User: The target is a Macrococcus virulence factor: MHEVCYAGSSNGGYPGIKAKEDRIQQALNDAKKAEQAFNEAYRMTKELVSFIEGSEWHGEYKESVYNMINIMASFQGDLNGAISEHVEAIDALYQSLSEYDALSITQAVRGVNV

The starting minibinder is: MSELAKVFKDLVEQLKEQAKKLEDELPRDPPPRHHDDDDDDDDEPEHEELLQKALQLVDVIDDAAVAVAVEADELEEVREL

Predicted complex (target, then binder):
């Protein structure tokens, strides 16, 4: 697969804190995409459980497959909470860096140096 | 934070393996062992719909695992700054 190579964007040199802030914001956006994809998978697993429950499929083979899908659903339920907390943790980190950066600018404007 | 992302990446990889096992357990052919003069070959859509849903689920889980790996890598890069 051949990708057209663009010259890198020249966004001038930002301070180290701004570079971390931008990378964390990118990670936050990608974590939200991951959360959306996981939530879609979880919904599909629950739909599969409901499909089997509403079917007339019976037997030991059906019970084995049904049990496996239910274990997956239970695991996905726990992950759903955990990935939401993961996204929130990244968001909190981003907010903390943004507040620190704003405070540094405010201190420079007021001429207060501690 | 990158340690938490590594834990999530590992858990999603475990989910991907569970989905793979599910895919392997689903027969491509309907289970035909019970021919009691029941003409149930019209139930093929139900088995095929189950298989299609399971294959779609595996695809979506794989996409989710890729997305988690991407954000985990980005967090590791921040940690190294």

Where do they meet?

Reply: Two binder helices lie along a largely hydrophobic, helical face of the target, with its Phe51, Trp57 and Tyr61 at one end and its His86 toward the other. All structures and binding outcomes here are computed predictions, not measurements.

User: Binder Glu46 touches target Phe51 and Ser55 and hydrogen-bonds to the Glu56 backbone; binder Val78 touches target Arg23 and Ile24. Is binding enhanced by Glu46 to Gln with Val78 to Leu?

Reply: No, predicted binding is diminished. Leu78 keeps both contacts, but Gln46 retains only target Ser55, so the lost hydrogen bond may matter.

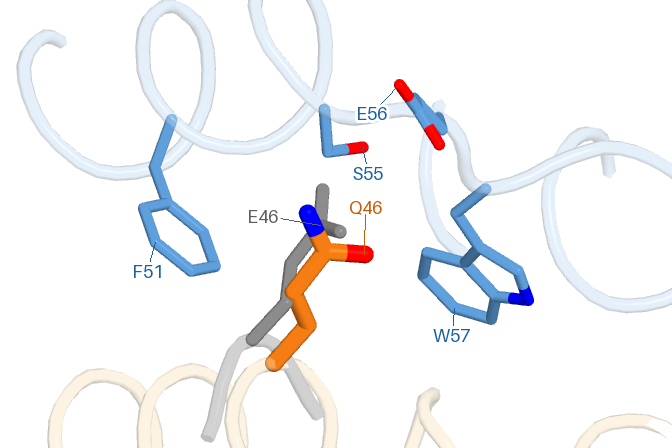
Glu46 to Gln, old side chain gray and new orange, beside target Phe51, Ser55 and Glu56 in blue. Throughout, dashed lines are the polar contacts of just the one model drawn; a bond that most other predictions lack is treated as absent in the text.

User: Phe8 touches target Ala82, Ile83 and His86; Ala19 grazes target Met72. Does Phe8 to Leu with Ala19 to Gly bind more tightly than the working design?

Reply: No, less tightly in the model. The binder shifts, and Leu8 keeps only target Ile83. Glycine may loosen the first helix, though neither mutation is isolated.

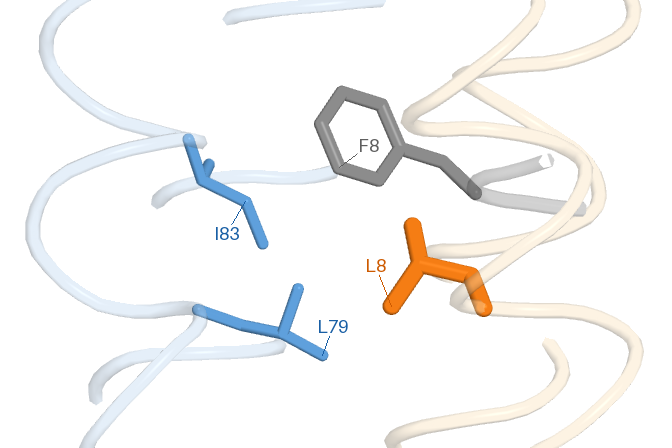
Phe8 to Leu near target Leu79 and Ile83.

User: Glu25 and Glu74 hydrogen-bond to target Tyr61 and Gln26 respectively; Lys53 touches target Leu48 and Phe51. After Glu25 to Val, Lys53 to Gln and Glu74 to Asn, is binding more or less avid?

Reply: Far less avid, the prediction suggests. No reliable pose emerges, so contacts cannot explain why.

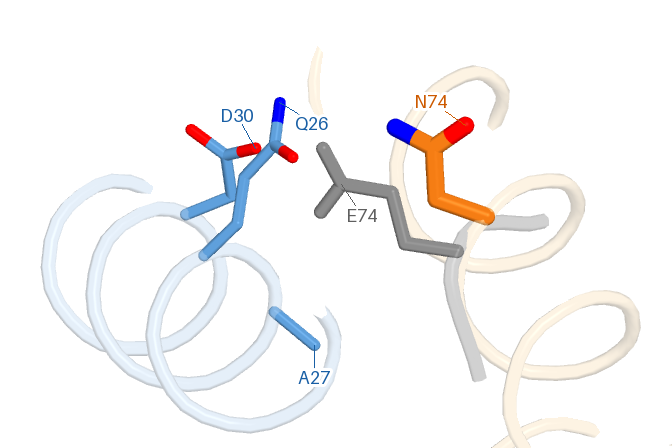
Glu74 to Asn, overlaid near target Gln26, Ala27 and Asp30.

User: Leu26 touches target Val65, Leu81 touches target Lys20, and Glu46 holds the target's loop backbone. Would Leu26 to Val, Glu46 to His and Leu81 to Trp make the binder better?

Reply: Probably not; it looks worse. Trp81 adds target Ala19 and Arg23, but Val26 loses its packing and His46 its hydrogen bond, perhaps outweighing that gain.

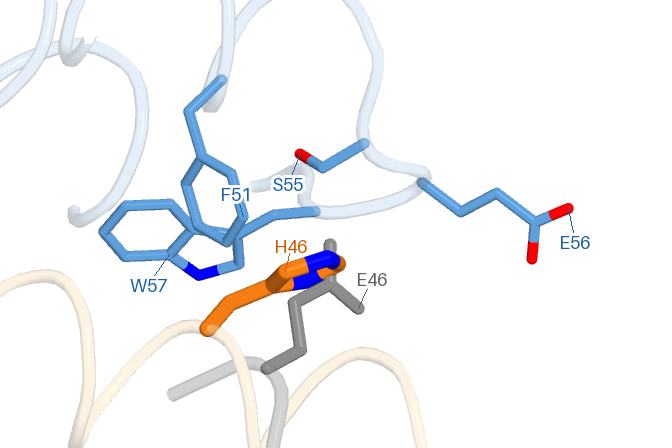
Glu46 to His near target Phe51, Ser55 and Glu56.

User: Is binding enhanced by Leu26 to Ala alone, trimming the side chain against target Val65?

Reply: No, it is predicted to be diminished. The mutant has no dependable pose, but leucine's reach may be useful here.

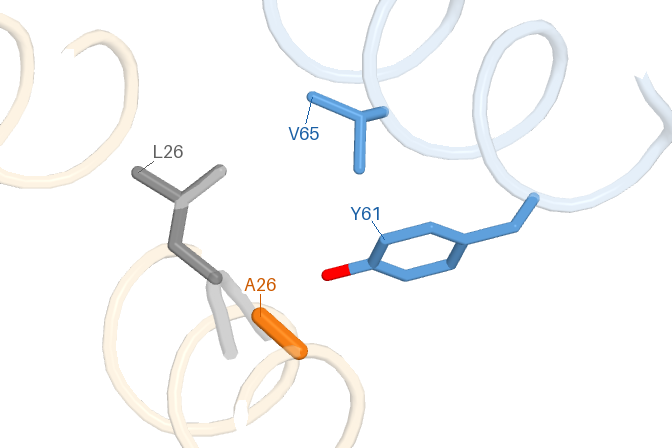
Leu26 to Ala, overlaid near target Tyr61 and Val65.

User: Phe8 sits against target Ile83 and its neighbors, and Val60 against target Glu40, Ala41 and Met44. Does Phe8 to Met with Val60 to Ile bind more tightly?

Reply: No, less tightly, as computed. The binder's placement is too uncertain to suggest a cause.

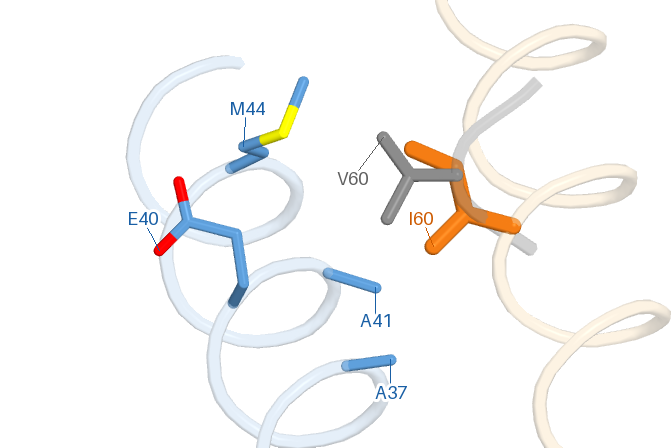
Val60 to Ile near target Glu40, Ala41 and Met44.

User: Asp29 has no steady partner; Leu50 nestles among target Leu48, Phe51, Ile52 and Trp57. After Asp29 to Lys and Leu50 to Phe, is binding more or less avid?

Reply: More avid, it seems from the model, and this becomes the working design. Phe50 additionally reaches target Val65 and Ile69, while Lys29 brushes target Tyr61. Fuller hydrophobic packing or a less acidic binder loop could contribute.

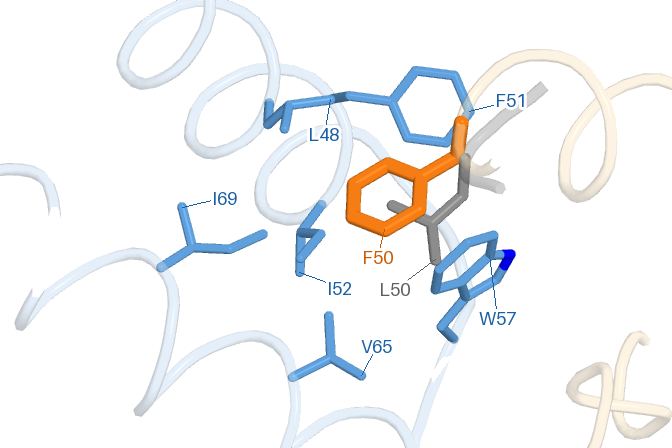
Leu50 to Phe among target Phe51, Trp57, Val65 and Ile69.

User: Glu71 touches target Asp30 and Ala31 and hydrogen-bonds to target His86. Would Glu71 to Leu be better?

Reply: Probably not; it looks worse. Leu71 keeps only target Ala31, and its inability to hydrogen-bond with the histidine is the likely cost.

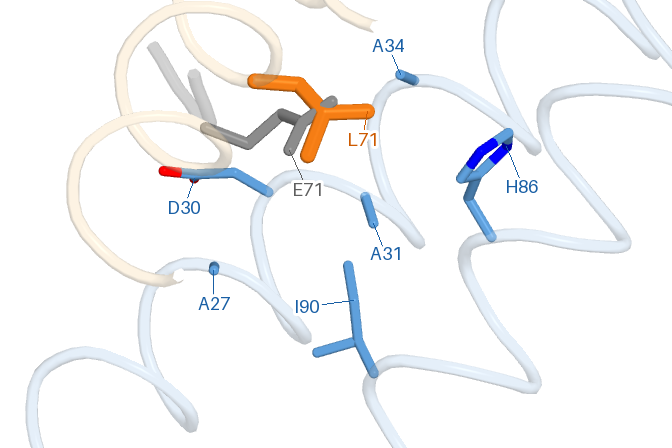
Glu71 to Leu near target Asp30, Ala31 and His86.

User: Phe50 fills the pocket by target Trp57; Val78 touches target Lys20, Arg23 and Ile24. Is binding enhanced by Phe50 to Leu with Val78 to Ala?

Reply: No, predicted binding is essentially unaltered, so the working design stays. Leu50 loses target Val65 and Ile69, while Ala78 gains a backbone hydrogen bond to target Lys20. The effects may cancel, or both may be small.

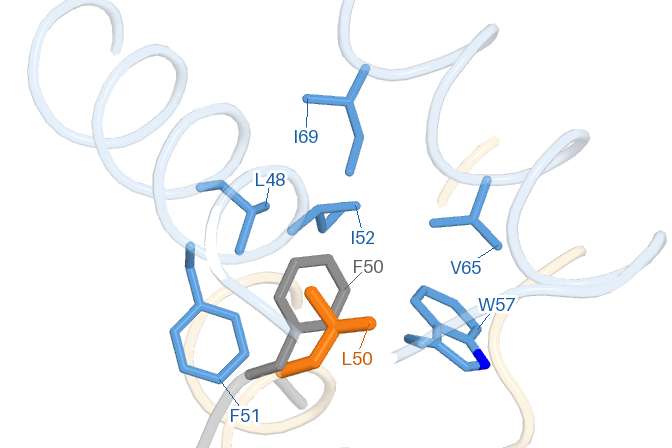
Phe50 to Leu among target Trp57, Val65 and Ile69.

User: Leu57 touches target Ala41, Met44 and Thr45; Glu71 bonds to target His86, and Glu74 to target Ala27. Does Leu57 to Val, Glu71 to Asp and Glu74 to Asn give tighter binding?

Reply: No, far weaker binding is predicted. Val57 keeps only target Met44, although Asp71 still hydrogen-bonds to target His86 and Asn74 bonds to target Asp30. Shortening all three side chains probably sacrifices too much packing.

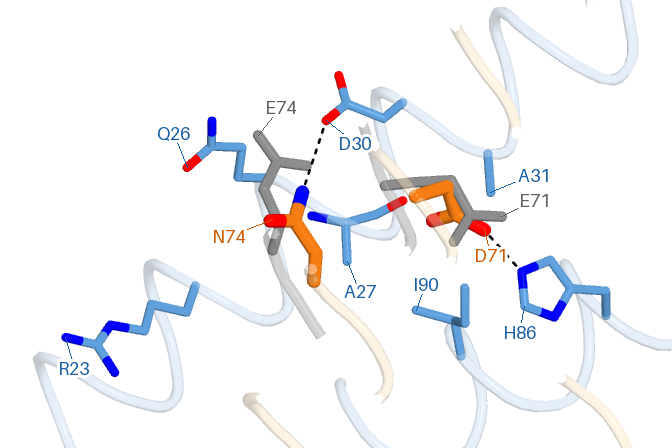
Glu71 to Asp and Glu74 to Asn near target Ala27, Asp30 and His86.

User: Phe8 and Glu71 both meet target His86, and Lys53 rests on target Leu48. After Phe8 to Tyr, Lys53 to Glu and Glu71 to Asp, is binding more or less avid?

Reply: Less avid, by prediction. Tyr8 and Asp71 still reach the histidine, but Glu53 loses its packing and approaches target Glu47, suggesting charge repulsion.

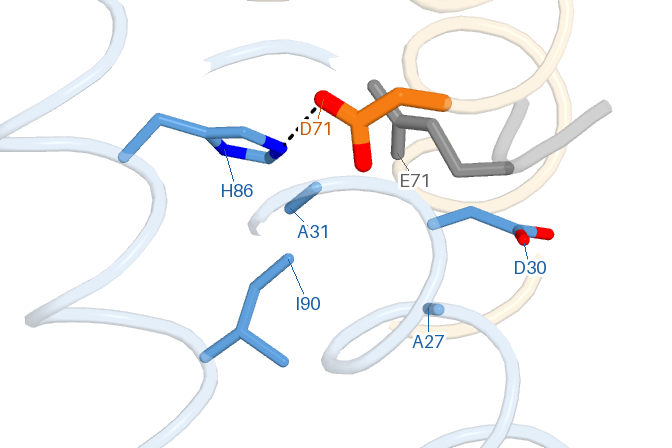
Glu71 to Asp near target Ala31 and His86.

User: Ala64 lies against target Ala37. Would Ala64 to Gly make the binder better?

Reply: Probably, yes, and it is carried forward. Gly64 only skims target Ala34, Ala37 and Phe38, but binder Ala67 gains target Lys33 and binder Glu71 gains target Ala27. Removing the methyl may let the helices settle closer.

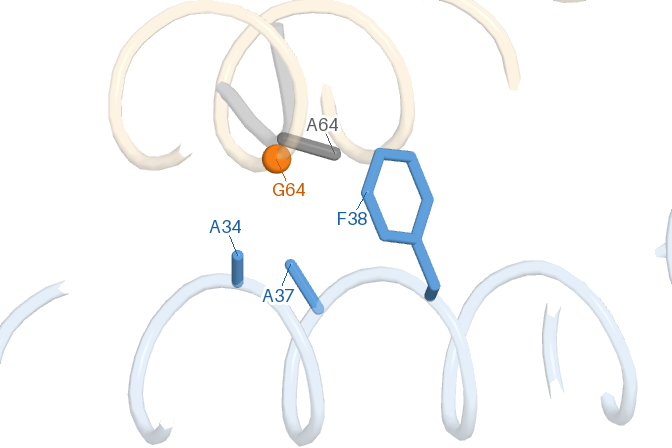
Ala64 to Gly facing target Ala34, Ala37 and Phe38.

User: Glu71 now touches target Ala27, Asp30, Ala31 and His86. Is binding enhanced by Glu71 to Ile?

Reply: No, diminished in the model. Ile71 keeps target Asp30 and Ala31 but, like leucine, loses the histidine, again suggesting that this hydrogen bond matters.

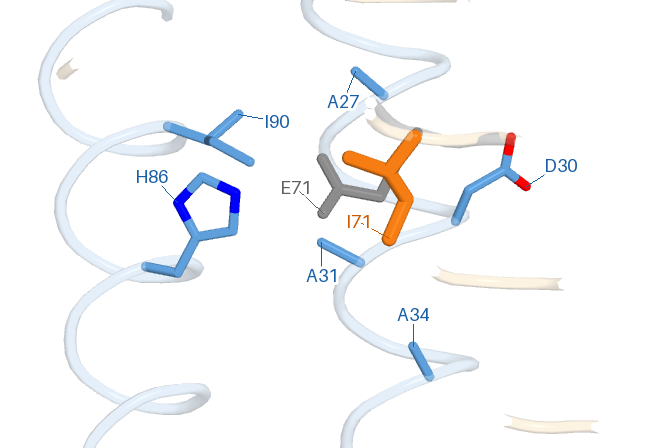
Glu71 to Ile near target Asp30, Ala31 and His86.

User: Phe8 touches target Leu79, Ala82, Ile83 and His86; His47 touches target Trp57 and hydrogen-bonds to target Tyr61. Does Phe8 to Leu with His47 to Gln bind more tightly?

Reply: Yes, more tightly by prediction, and both are kept. Leu8 loses only target Leu79, Gln47 keeps target Trp57, and binder Glu46 regains its bond to the target's Glu56 backbone, which may help. Leu8's earlier setback may therefore reflect Gly19 or the different background.

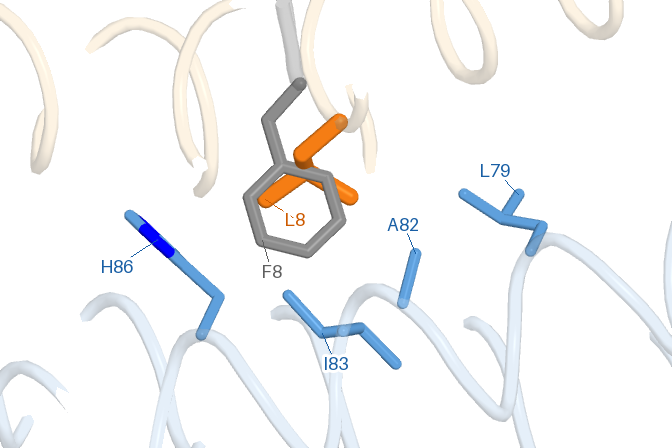
Phe8 to Leu near target Ala82, Ile83 and His86.

User: Leu11 touches target Phe75 and Leu79, Glu46 bonds to the target's Glu56 and Trp57 backbone, and Gln56 grazes target Met44. After Leu11 to Phe, Glu46 to Asp and Gln56 to Asn, is binding more or less avid?

Reply: Less avid, the model suggests. Phe11 trades target Phe75 for Asp78 and Ala82, while binder Asn56 changes little. Asp46 loses both hydrogen bonds, probably because it is too short.

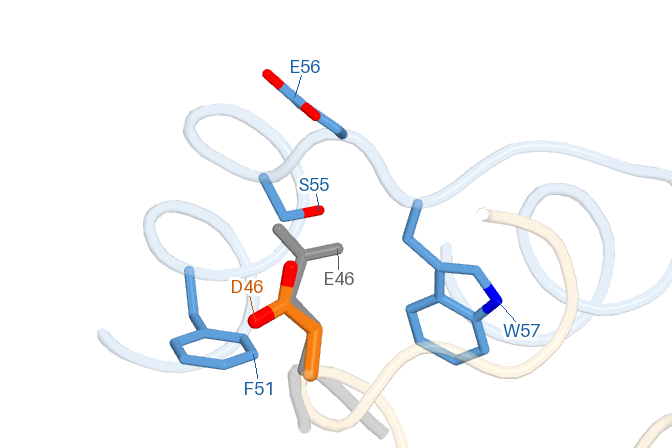
Glu46 to Asp near target Phe51, Glu56 and Trp57.

User: Leu15 touches target Phe38, Phe75, Gln76 and Leu79; Val60 sits by target Glu40 and Met44, and Val78 by target Arg23 and Ile24. Would Leu15 to Asn, Val60 to Thr and Val78 to Ala be better?

Reply: Probably, yes, and this mutant becomes the working design. Asn15 keeps target Phe75 and Leu79, while Thr60 and Ala78 largely preserve the old contacts. The contacts do not explain the gain.

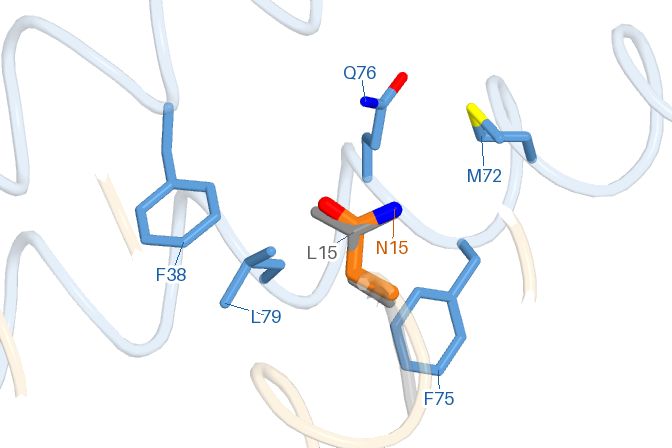
Leu15 to Asn near target Phe38, Phe75, Gln76 and Leu79.

User: Gly64 skims target Ala34, Ala37 and Phe38. Is binding enhanced by Gly64 to Ile?

Reply: No, expected binding is diminished. Ile64 presses on target Ala37 and Phe38, but binder Val12 loses that phenylalanine. Bulk here may wedge the helices apart.

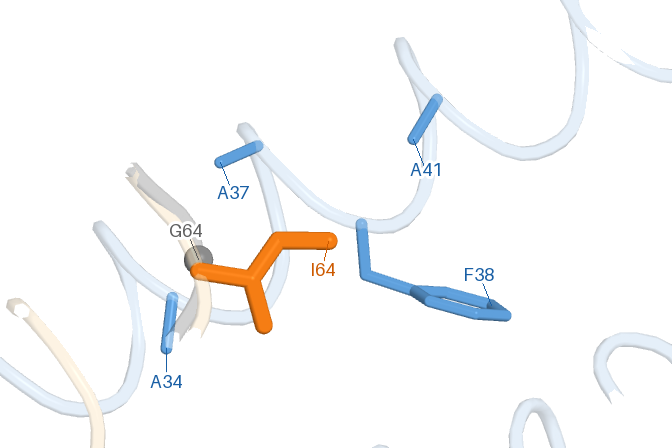
Gly64 to Ile facing target Ala37 and Phe38.

User: Which design is best overall?

Reply: The working design, predicted to be far better than the start, is: MSELAKVLKDLVEQNKEQAKKLEDELPRKPPPRHHDDDDDDDDEPEQEEFLQKALQLVDTIDDGAVAVAVEADELEEAREL

It carries Phe8 to Leu, Leu15 to Asn, Asp29 to Lys, His47 to Gln, Leu50 to Phe, Val60 to Thr, Ala64 to Gly and Val78 to Ala.

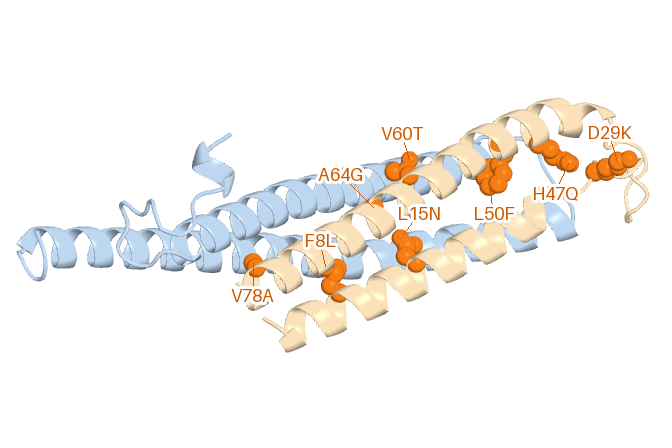
The final complex, target pale blue and binder pale orange, with mutated side chains as orange spheres.

User: What does this target want from a binder?

Reply: The predictions favor hydrophobic packing along both helices: Leu8 and Leu11 against the target's Phe75 to His86 stretch, Phe50 or perhaps leucine beside target Trp57, and Leu57 against target Met44. They also favor two glutamate anchors, Glu71 for target His86 and Glu46 for the target's loop backbone, though Glu46 is never mutated alone. Binder position 64 does best as glycine, and the second helix tolerates alanine at 78.

They disfavor bulk at binder position 64, hydrophobic replacements for Glu71 and trimming Leu26. Less certainly, since the evidence comes from combined mutations, they argue against shortening Glu46 or Leu57, or placing an acid at position 53 near target Glu47.